User: A glutamate flanked by aromatic side chains marks this site on a cupin type-2 domain-containing protein from Actinomycetes. The binder is a nanobody, and both chains are numbered sequentially, with no antibody scheme.

Target: MEVLRAAGVFAVRDGEPNQYREHVRSRDLSVGTYCIPVGGKDGQHPHGEDEVYLVARGRATLRCEEGEYPVGPGTVVFVQAGERHQFVDVSEDLSIVVVFAPPEGARD

Starting nanobody: QLQLVESGGGLVQAGGSMRLSCAASRNIKGFYMGWHRQAPGKQRELVAKIDGGSTDYADSVKGRFTISRDNTKNTVYLQMNSLKVEDTAVYYCAAGRRSGYFRKWGQGTQVTVSS

Computed backbone of the complex, before any changes:
């Protein structure tokens, strides 16, 4: 069993405006944290894995092929493998828990 | 699974040039690609990264190193010019789906710069 506390996992590394960090990796899933400060750009390509985002802090807009959706604390998003998506217009520093199933990169 | 194999390392005199290649086992379109290096007794550090035509470099190599990619050959290159003894390291090719986060790694190629 692994317990993650927000104060330890939502840190931005020195010199990086955005930061993804993996904290848990099992056979069936991985759990990471993804942080985007105000003014940061979400630089990602579609993953080969299904993703679940939980917004823990901050506010932004999630852009996908169907449209744009506001996101904020408590928002949960399911992204099917291969779906294009991007967090844009980050208006408050964004901190997100990301679950991949299967684990991030397993289908690369 | 995506696999990465580096080549082109070796011994070179300071002030010289060397080109590293990273061959990928499948299509690298849709990946951020990068080069990292690890000198003896030091932590691994990012040297250069590329996504499409957009590139980014560590300050210590700006103006001397150039990253490029050929998606038709599934290959990433690192052109290293004006080499310094401080560039001596094992160089690793890496790939990932997010900017600044690399999941897949090669085994590395040694670059040794002699004075």
């Amino acid at each position: 069993m692994e317990v993650l506390r927000a104060a330890g996992v939502f840190a931005v590394r020195d010199g990086e405006p955005n930061q993804y960090r993996e904290h848990v990796r099992s056979r069936d899933l991985s759990v990471g944290t993804y942080c985007i400060p105000v003014g940061g750009k979400d630089g990602q390509h579609p993953h080969g894995e299904d993703e679940v985002y939980l917004v823990a802090r901050g506010r932004a807009t999630l852009r996908c092929e169907e449209g744009e959706y506001p996101v904020g604390p408590g928002t949960v998003v399911f992204v099917q493998a291969g779906e294009r998506h991007q967090f844009v217009d980050v208006s408050e520093d964004l901190s997100i828990v990301v679950v991949f199933a299967p684990p991030e990169g397993a289908r690369d | 699974q995506l696999q990465l194999v580096e080549s082109g390392g070796g011994l070179v005199q300071a002030g010289g040039s060397m080109r590293l290649s990273c061959a990928a086992s499948r299509n690298i379109k849709g990946f951020y690609m990068g080069w990292h290096r690890q000198a003896p007794g030091k932590q691994r550090e990012l040297v250069a990264k590329i996504d499409g035509g957009s590139t980014d470099y560590a300050d210590s190599v700006k103006g001397r190193f150039t990253i490029s990619r050929d998606n038709t050959k599934n290959t990433v290159y690192l052109q290293m010019n004006s080499l310094k003894v401080e560039d001596t390291a094992v160089y690793y090719c890496a790939a990932g789906r997010r900017s600044g986060y690399f999941r897949k790694w090669g085994q590395g190629t040694q670059v040794t710069v002699s004075s």

Where do they meet?

Expert: The binder's CDR3 reaches that glutamate, the target's Glu51, while CDR1 and CDR2 meet nearby target loops. All structures here, and all verdicts on whether binding rises, falls or holds, are computed rather than measured.

User: The binder's Asp51 hydrogen-bonds to the target's His45, and its Ser99 pairs backbones with the target's Gly43. Before I put D51I+S99R on the order sheet, does it hurt binding?

Expert: Yes, predicted binding suffers greatly. No reliable pose emerges, so the blame cannot be divided between the substitutions.

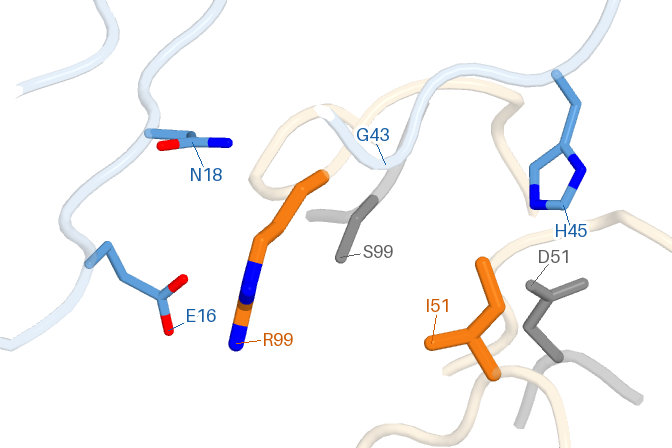
D51I+S99R near the target's Asn18, Gly43 and His45, with old side chains gray, new ones orange and target residues blue. Dashes in these pictures mark polar contacts in a single prediction; the text goes by what most predictions agree on, which may be fewer bonds.

User: The binder's Arg97 and Arg98 form salt bridges with the target's Asp108 and Glu51, respectively. Would R97S+R98F be a gain or a loss?

Expert: A predicted loss. The binder's placement is uncertain, but removing positive charges that face acidic partners is a plausible cause.

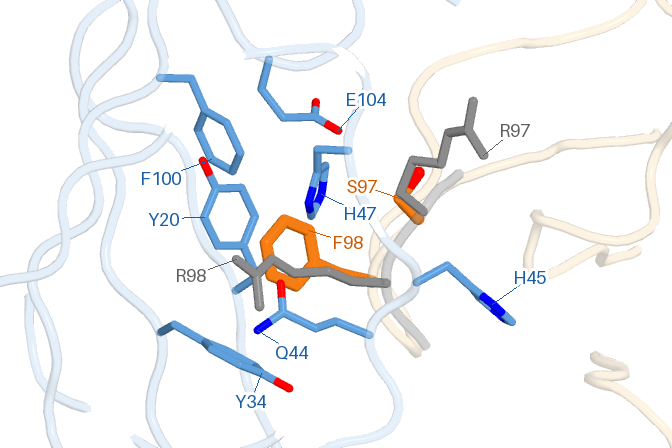
R97S+R98F near the target's Tyr20, Tyr34, His45 and His47.

User: The binder's Arg98 also hydrogen-bonds to the target's Gln44 and Tyr53, while its Lys104 only grazes the target's Gly105 and Asp108. True or false: R98H+K104Y binds less tightly than the start.

Expert: True, as modelled. His98 keeps the bond to the target's Gln44 but loses Glu51 and Tyr53. The binder's Tyr104 gains hydrogen bonds to the target's Asp108 and Gly105 backbone, apparently too little to compensate.

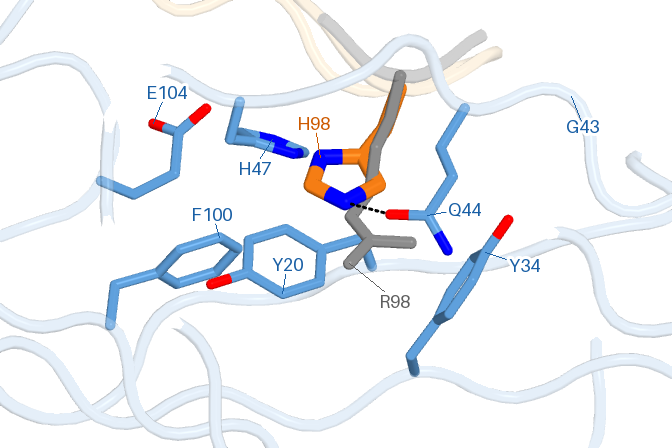
R98H among the target's Tyr20, Tyr34, Gln44 and His47.

User: Gly100 in the binder's CDR3 has no lasting target contact. Following G100N, how does binding compare with the start?

Expert: It is predicted to be better, and G100N is carried forward. Asn100 hydrogen-bonds to the backbone of the target's Asn18, and the binder's Arg97 gains a bond to the backbone of the target's Pro46. Replacing flexible glycine may also steady the loop.

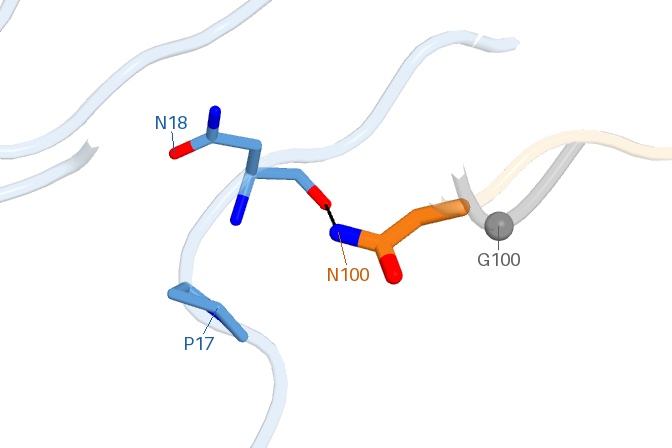
G100N beside the target's Pro17 and Asn18.

User: The binder's Tyr32, in CDR1, lies against the target's Gly43, Gln44 and His45, and its Asp51, in CDR2, bonds to that histidine. Is Y32Q+D51L likely to be harmful?

Expert: Yes, it is expected to be very harmful. There is no trustworthy pose, though losing both a ring and a polar partner could leave this target loop poorly held.

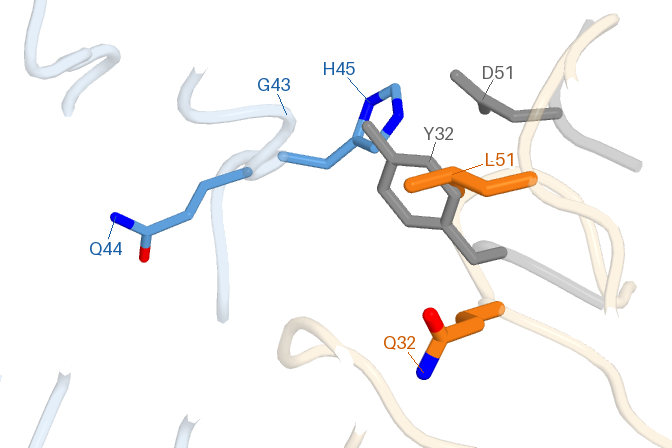
Y32Q+D51L beside the target's Gly43, Gln44 and His45.

User: The binder's Arg97 touches the target's His45, Pro46, His47 and Asp108, and its Asn100 bonds to the target's Asn18. Before I order R97Y+N100S, does it hurt binding?

Expert: Yes, computed binding drops sharply. The complex is too uncertain to read, but tyrosine cannot replace a salt bridge, and serine may be too short for the backbone bond.

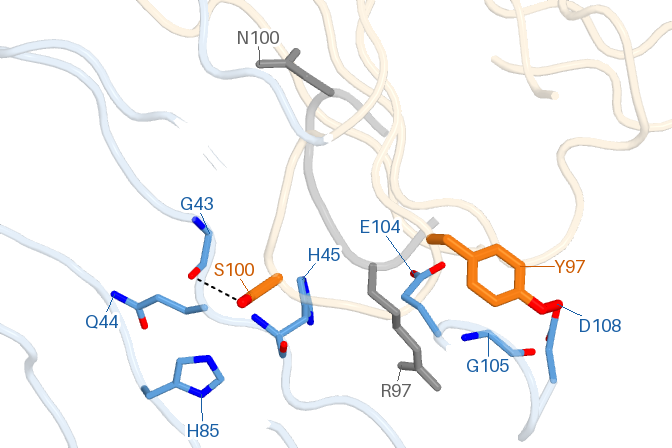
R97Y+N100S with the target's Gln44, His45, Glu104 and Asp108.

User: The binder's Asp51 both rests against and hydrogen-bonds to the target's His45. Would D51N alone be a gain or a loss?

Expert: A loss, by prediction. Asn51 keeps the hydrogen bond but not the packing, and the binder's Tyr32 and Ser99 lose packing against the target's Gln44 and Gly43. Since asparagine is nearly the same shape, aspartate's charge may matter.

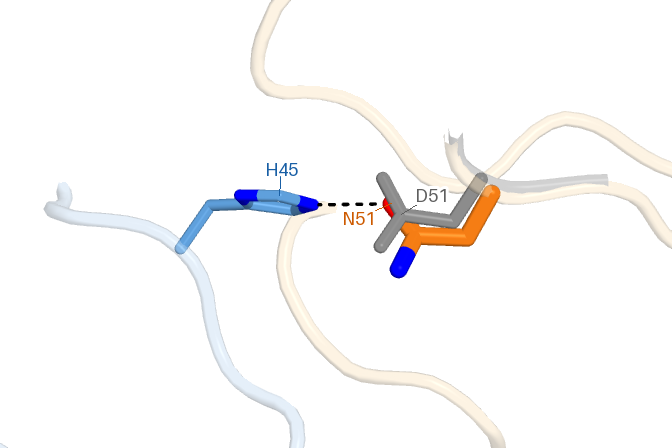
D51N beside the target's His45.

User: The binder's Tyr32 and Arg97 both meet the target's His45 loop, and the arginine also pairs with the target's Asp108. True or false: Y32S+R97Q binds less tightly than the best design so far.

Expert: True, far less tightly in the prediction. No dependable arrangement appears; the missing ring, the missing charge or both could be responsible.

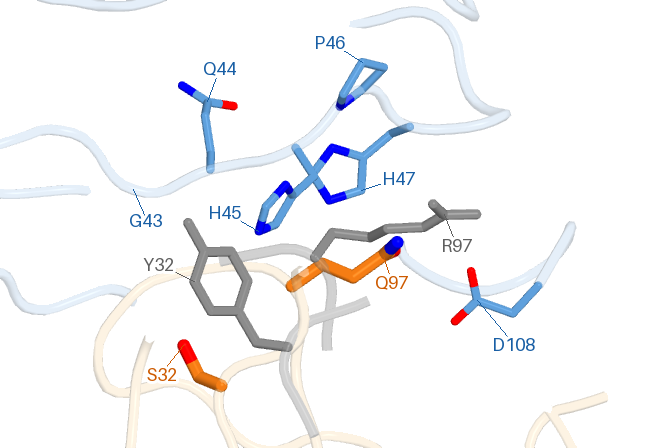
Y32S+R97Q near the target's Gly43, His45, His47 and Asp108.

User: The binder's Arg26, in CDR1, leans on the target's Asp108, and its Ser99 sits against the target's Gly43. Following R26Y+S99H, how does the binder compare with the best design so far?

Expert: Its modelled binding is much worse. With no settled pose, the contacts do not explain why.

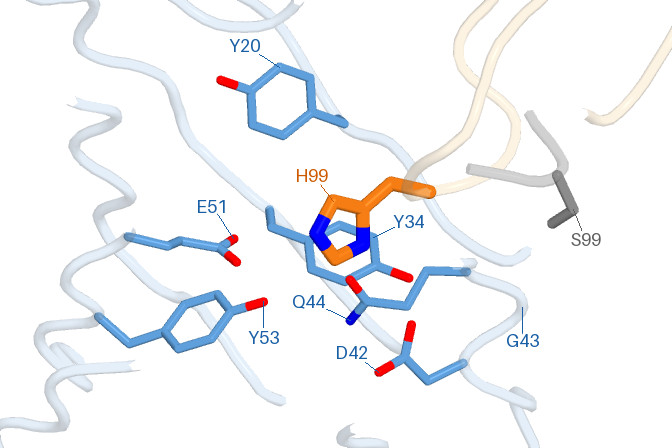
S99H, laid onto the earlier design's pose, near the target's Asp42, Gly43 and Gln44.

User: The binder's Arg98 now bridges to the target's Asp42 as well as Glu51, and its Tyr101 rests on the target's Tyr20. Is R98F+Y101D likely to be harmful?

Expert: Yes, the predicted harm is large. Phe98 nestles among the target's aromatic residues but forms no salt bridges or hydrogen bonds there. The binder's Asp101 brings negative charge near the target's Glu104, so repulsion may add to the cost.

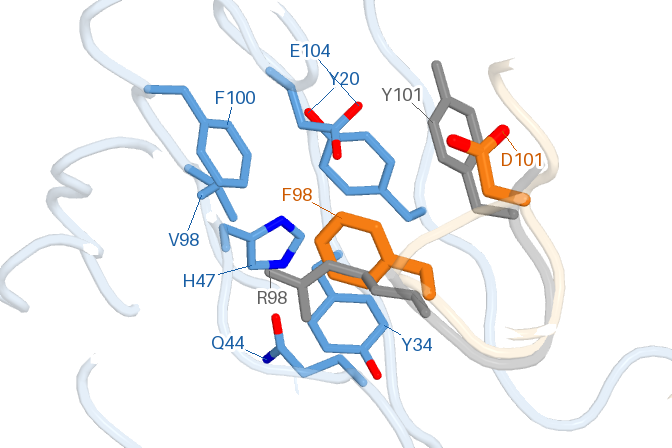
R98F+Y101D among the target's Tyr20, Tyr34, Phe100 and Glu104.

User: Again the binder's Arg98 reaches the target's Asp42 and Glu51, and its Asn100 the target's Asn18. Before R98H+N100S goes on the order sheet, does it hurt binding?

Expert: Yes, expected binding suffers badly. His98 retains aromatic packing without arginine's polar bonds, and Ser100 only brushes the target. The binder's Ser99 also lets go of the target's Gly43, suggesting a looser CDR3.

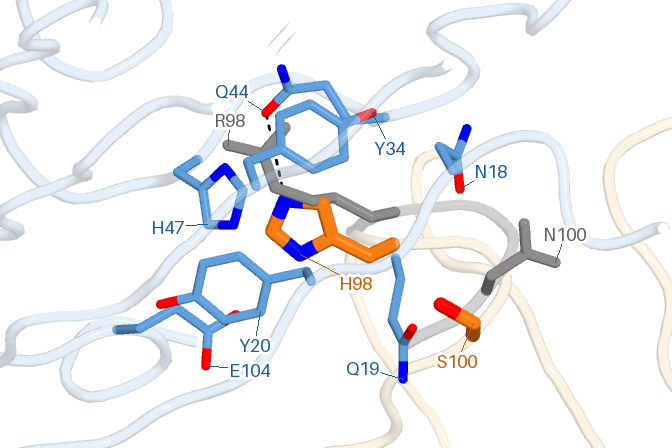
R98H+N100S near the target's Asn18, Tyr20, Tyr34 and His47.

User: Arg103 in the binder's CDR3 forms salt bridges with the target's Glu22 and Glu104, but lies near the target's Arg25. Would R103E be a gain or a loss?

Expert: A large computed loss. No pose is convincing, but glutamate would probably be repelled by the acidic residues that arginine pairs with.

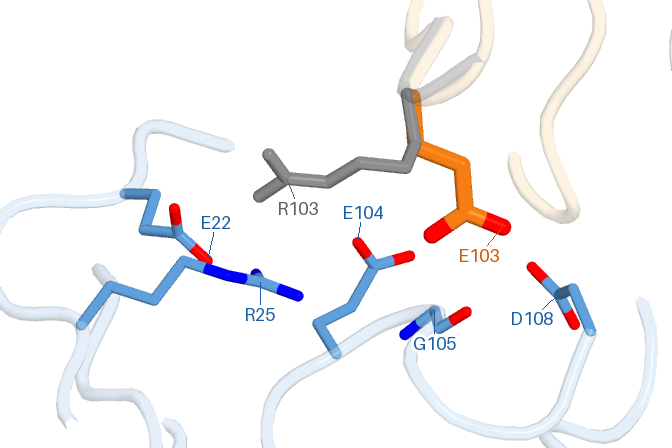
R103E, laid onto the earlier design's pose, near the target's Glu22, Arg25 and Glu104.

User: The binder's Arg103 has those same salt bridges, and its Ser99 bonds through its backbone to the target's Gly43. True or false: S99K+R103Y binds less tightly than the best design so far.

Expert: False; it is predicted to bind more tightly, and both substitutions are kept. Lys99 makes the same contacts as serine. Tyr103 lies against the target's Glu104 and Gly105 and hydrogen-bonds to Asp108, with no like charge facing Arg25. That may outweigh the lost salt bridges, although neither substitution is tested alone.

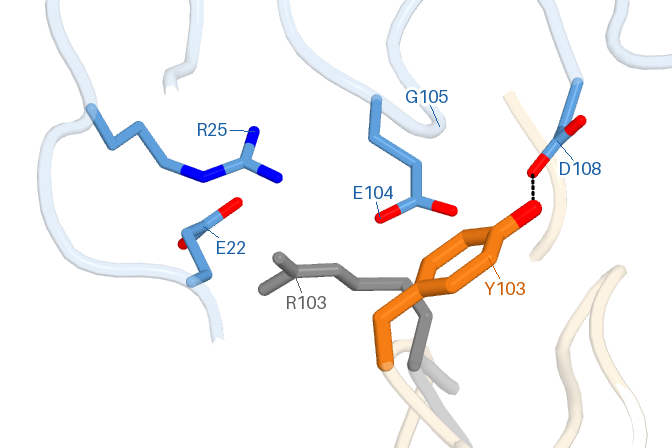
R103Y near the target's Arg25, Glu104, Gly105 and Asp108.

User: The binder's Lys29, in CDR1, has no stable target contact, and its Lys99 meets the target's Gly43. Following K29G+K99D, how does binding compare with the best design so far?

Expert: It is modelled as better, so both are carried forward. Gly29 still makes no steady contact, and Asp99 meets the target's Gly43 as before, so the contacts leave the gain unexplained.

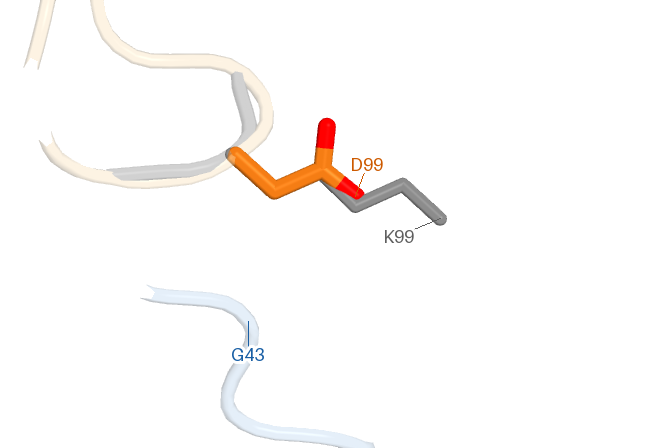
K99D beside the target's Gly43.

User: The binder's Arg98 lies against the target's Tyr20 and Tyr34 and bonds to Gln44, Glu51 and Tyr53. Is R98Y alone likely to be harmful?

Expert: Yes, severely so in the prediction. Tyr98 adds packing against the target's His47 and Phe100 but loses the salt bridge and hydrogen bonds. Despite its aromatic lining, this pocket seems to need a positively charged hydrogen-bond donor.

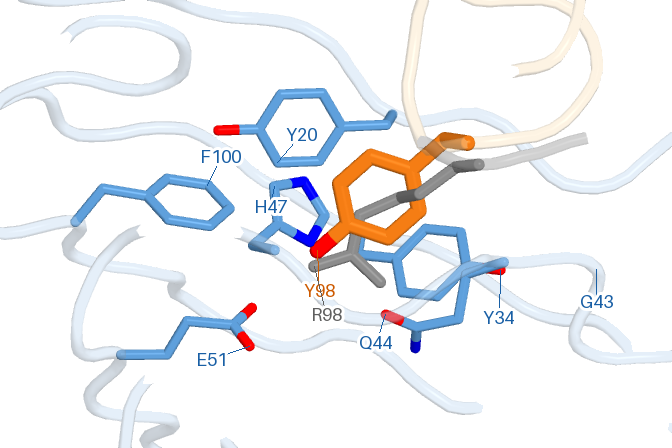
R98Y among the target's Tyr20, Tyr34, Glu51 and Phe100.

User: With the binder's Asp51 on the target's His45 and its Arg98 paired with the target's Glu51, would D51A+R98F be a gain or a loss?

Expert: A heavy predicted loss. Ala51 scarcely reaches the histidine, Phe98 offers only packing, and the binder's Asp99 loses hold of the target's Gly43. The missing polar bonds probably account for it.

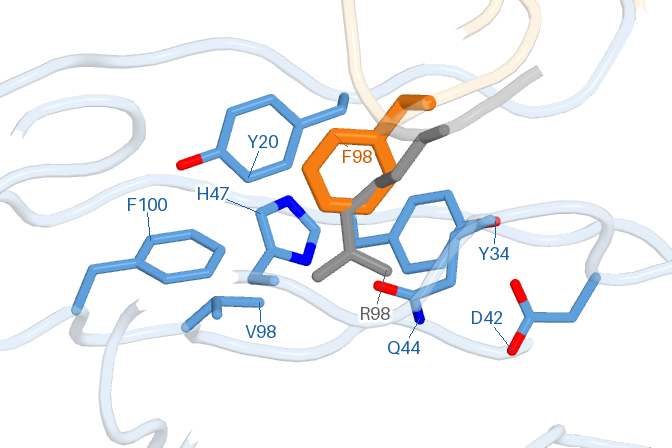
R98F among the target's Tyr20, Tyr34, His47 and Phe100.

User: The binder's Asp51 still touches and bonds to the target's His45. Before I order D51Q, does it hurt binding?

Expert: Yes, computed binding suffers. Gln51 keeps both kinds of contact, so these do not show why. As with asparagine, the lost negative charge is a possible reason.

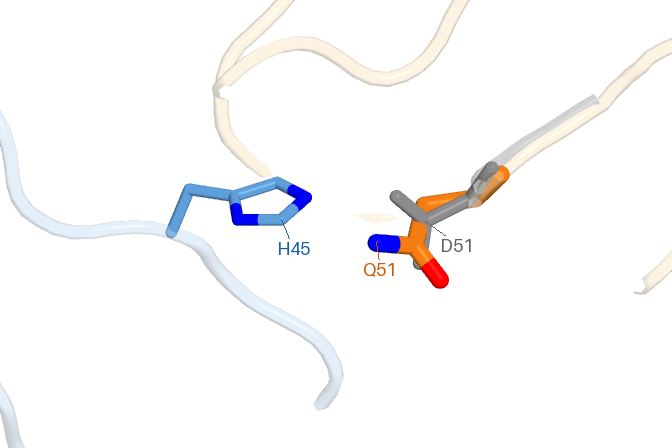
D51Q beside the target's His45.

User: The binder's Tyr32 covers the target's Gly43, Gln44 and His45. True or false: Y32D binds less tightly than the best design so far.

Expert: True, it is expected to bind less tightly. Asp32 makes only glancing contact with the target's Gly43 and His45, probably because it lacks the ring's reach and broad surface.

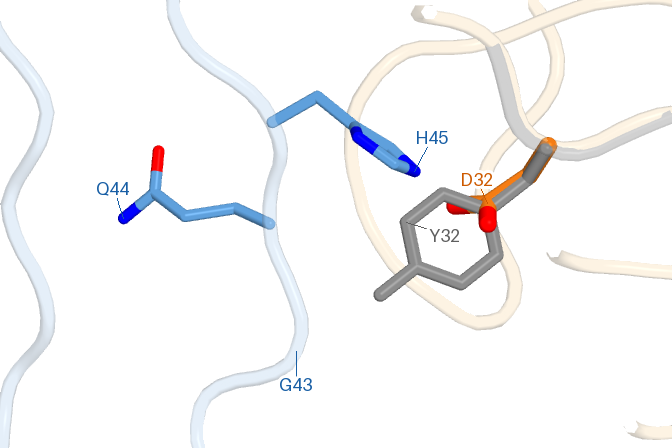
Y32D beside the target's Gly43, Gln44 and His45.

User: Which design is best overall?

Expert: The one carrying K29G+S99D+G100N+R103Y relative to the start. It is predicted to bind far better, with a confidently modelled interface.

Final nanobody: QLQLVESGGGLVQAGGSMRLSCAASRNIGGFYMGWHRQAPGKQRELVAKIDGGSTDYADSVKGRFTISRDNTKNTVYLQMNSLKVEDTAVYYCAAGRRDNYFYKWGQGTQVTVSS

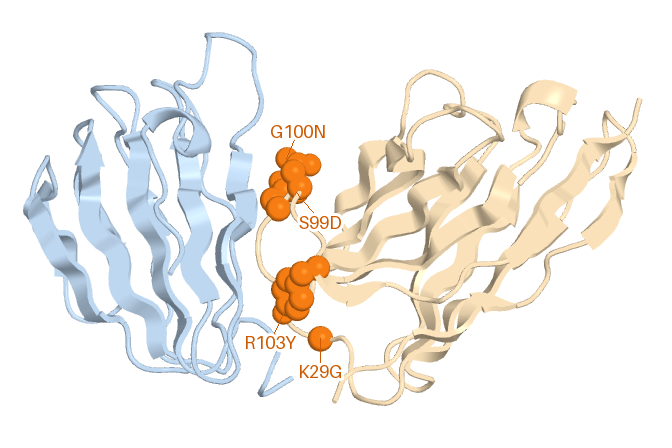
The whole final complex, with the target pale blue, the binder pale orange and side chains that differ from the start as orange spheres.

User: What does this target want from a binder?

Expert: The predictions favor arginine at binder position 98, reaching past the target's aromatic rings to Glu51, Gln44 and Tyr53. At the target's His45 loop, they favor a broad ring at binder position 32 and aspartate at 51, where even similar neutral amides fall short. The binder's Arg97 links that loop to the target's Asp108 and looks worth keeping, though it is only ever changed alongside another residue.

Tyrosine at binder position 103 appears to suit the target's C-terminal stretch. Asparagine is favored over glycine at binder position 100, although its bond to the target's Asn18 is not among the final contacts. Binder position 99 bonds through its backbone and accommodates serine, lysine or aspartate.

The predictions argue against trading the binder's Arg98 for a ring, neutralizing its Asp51, shrinking its Tyr32, or placing a negative charge at its position 103.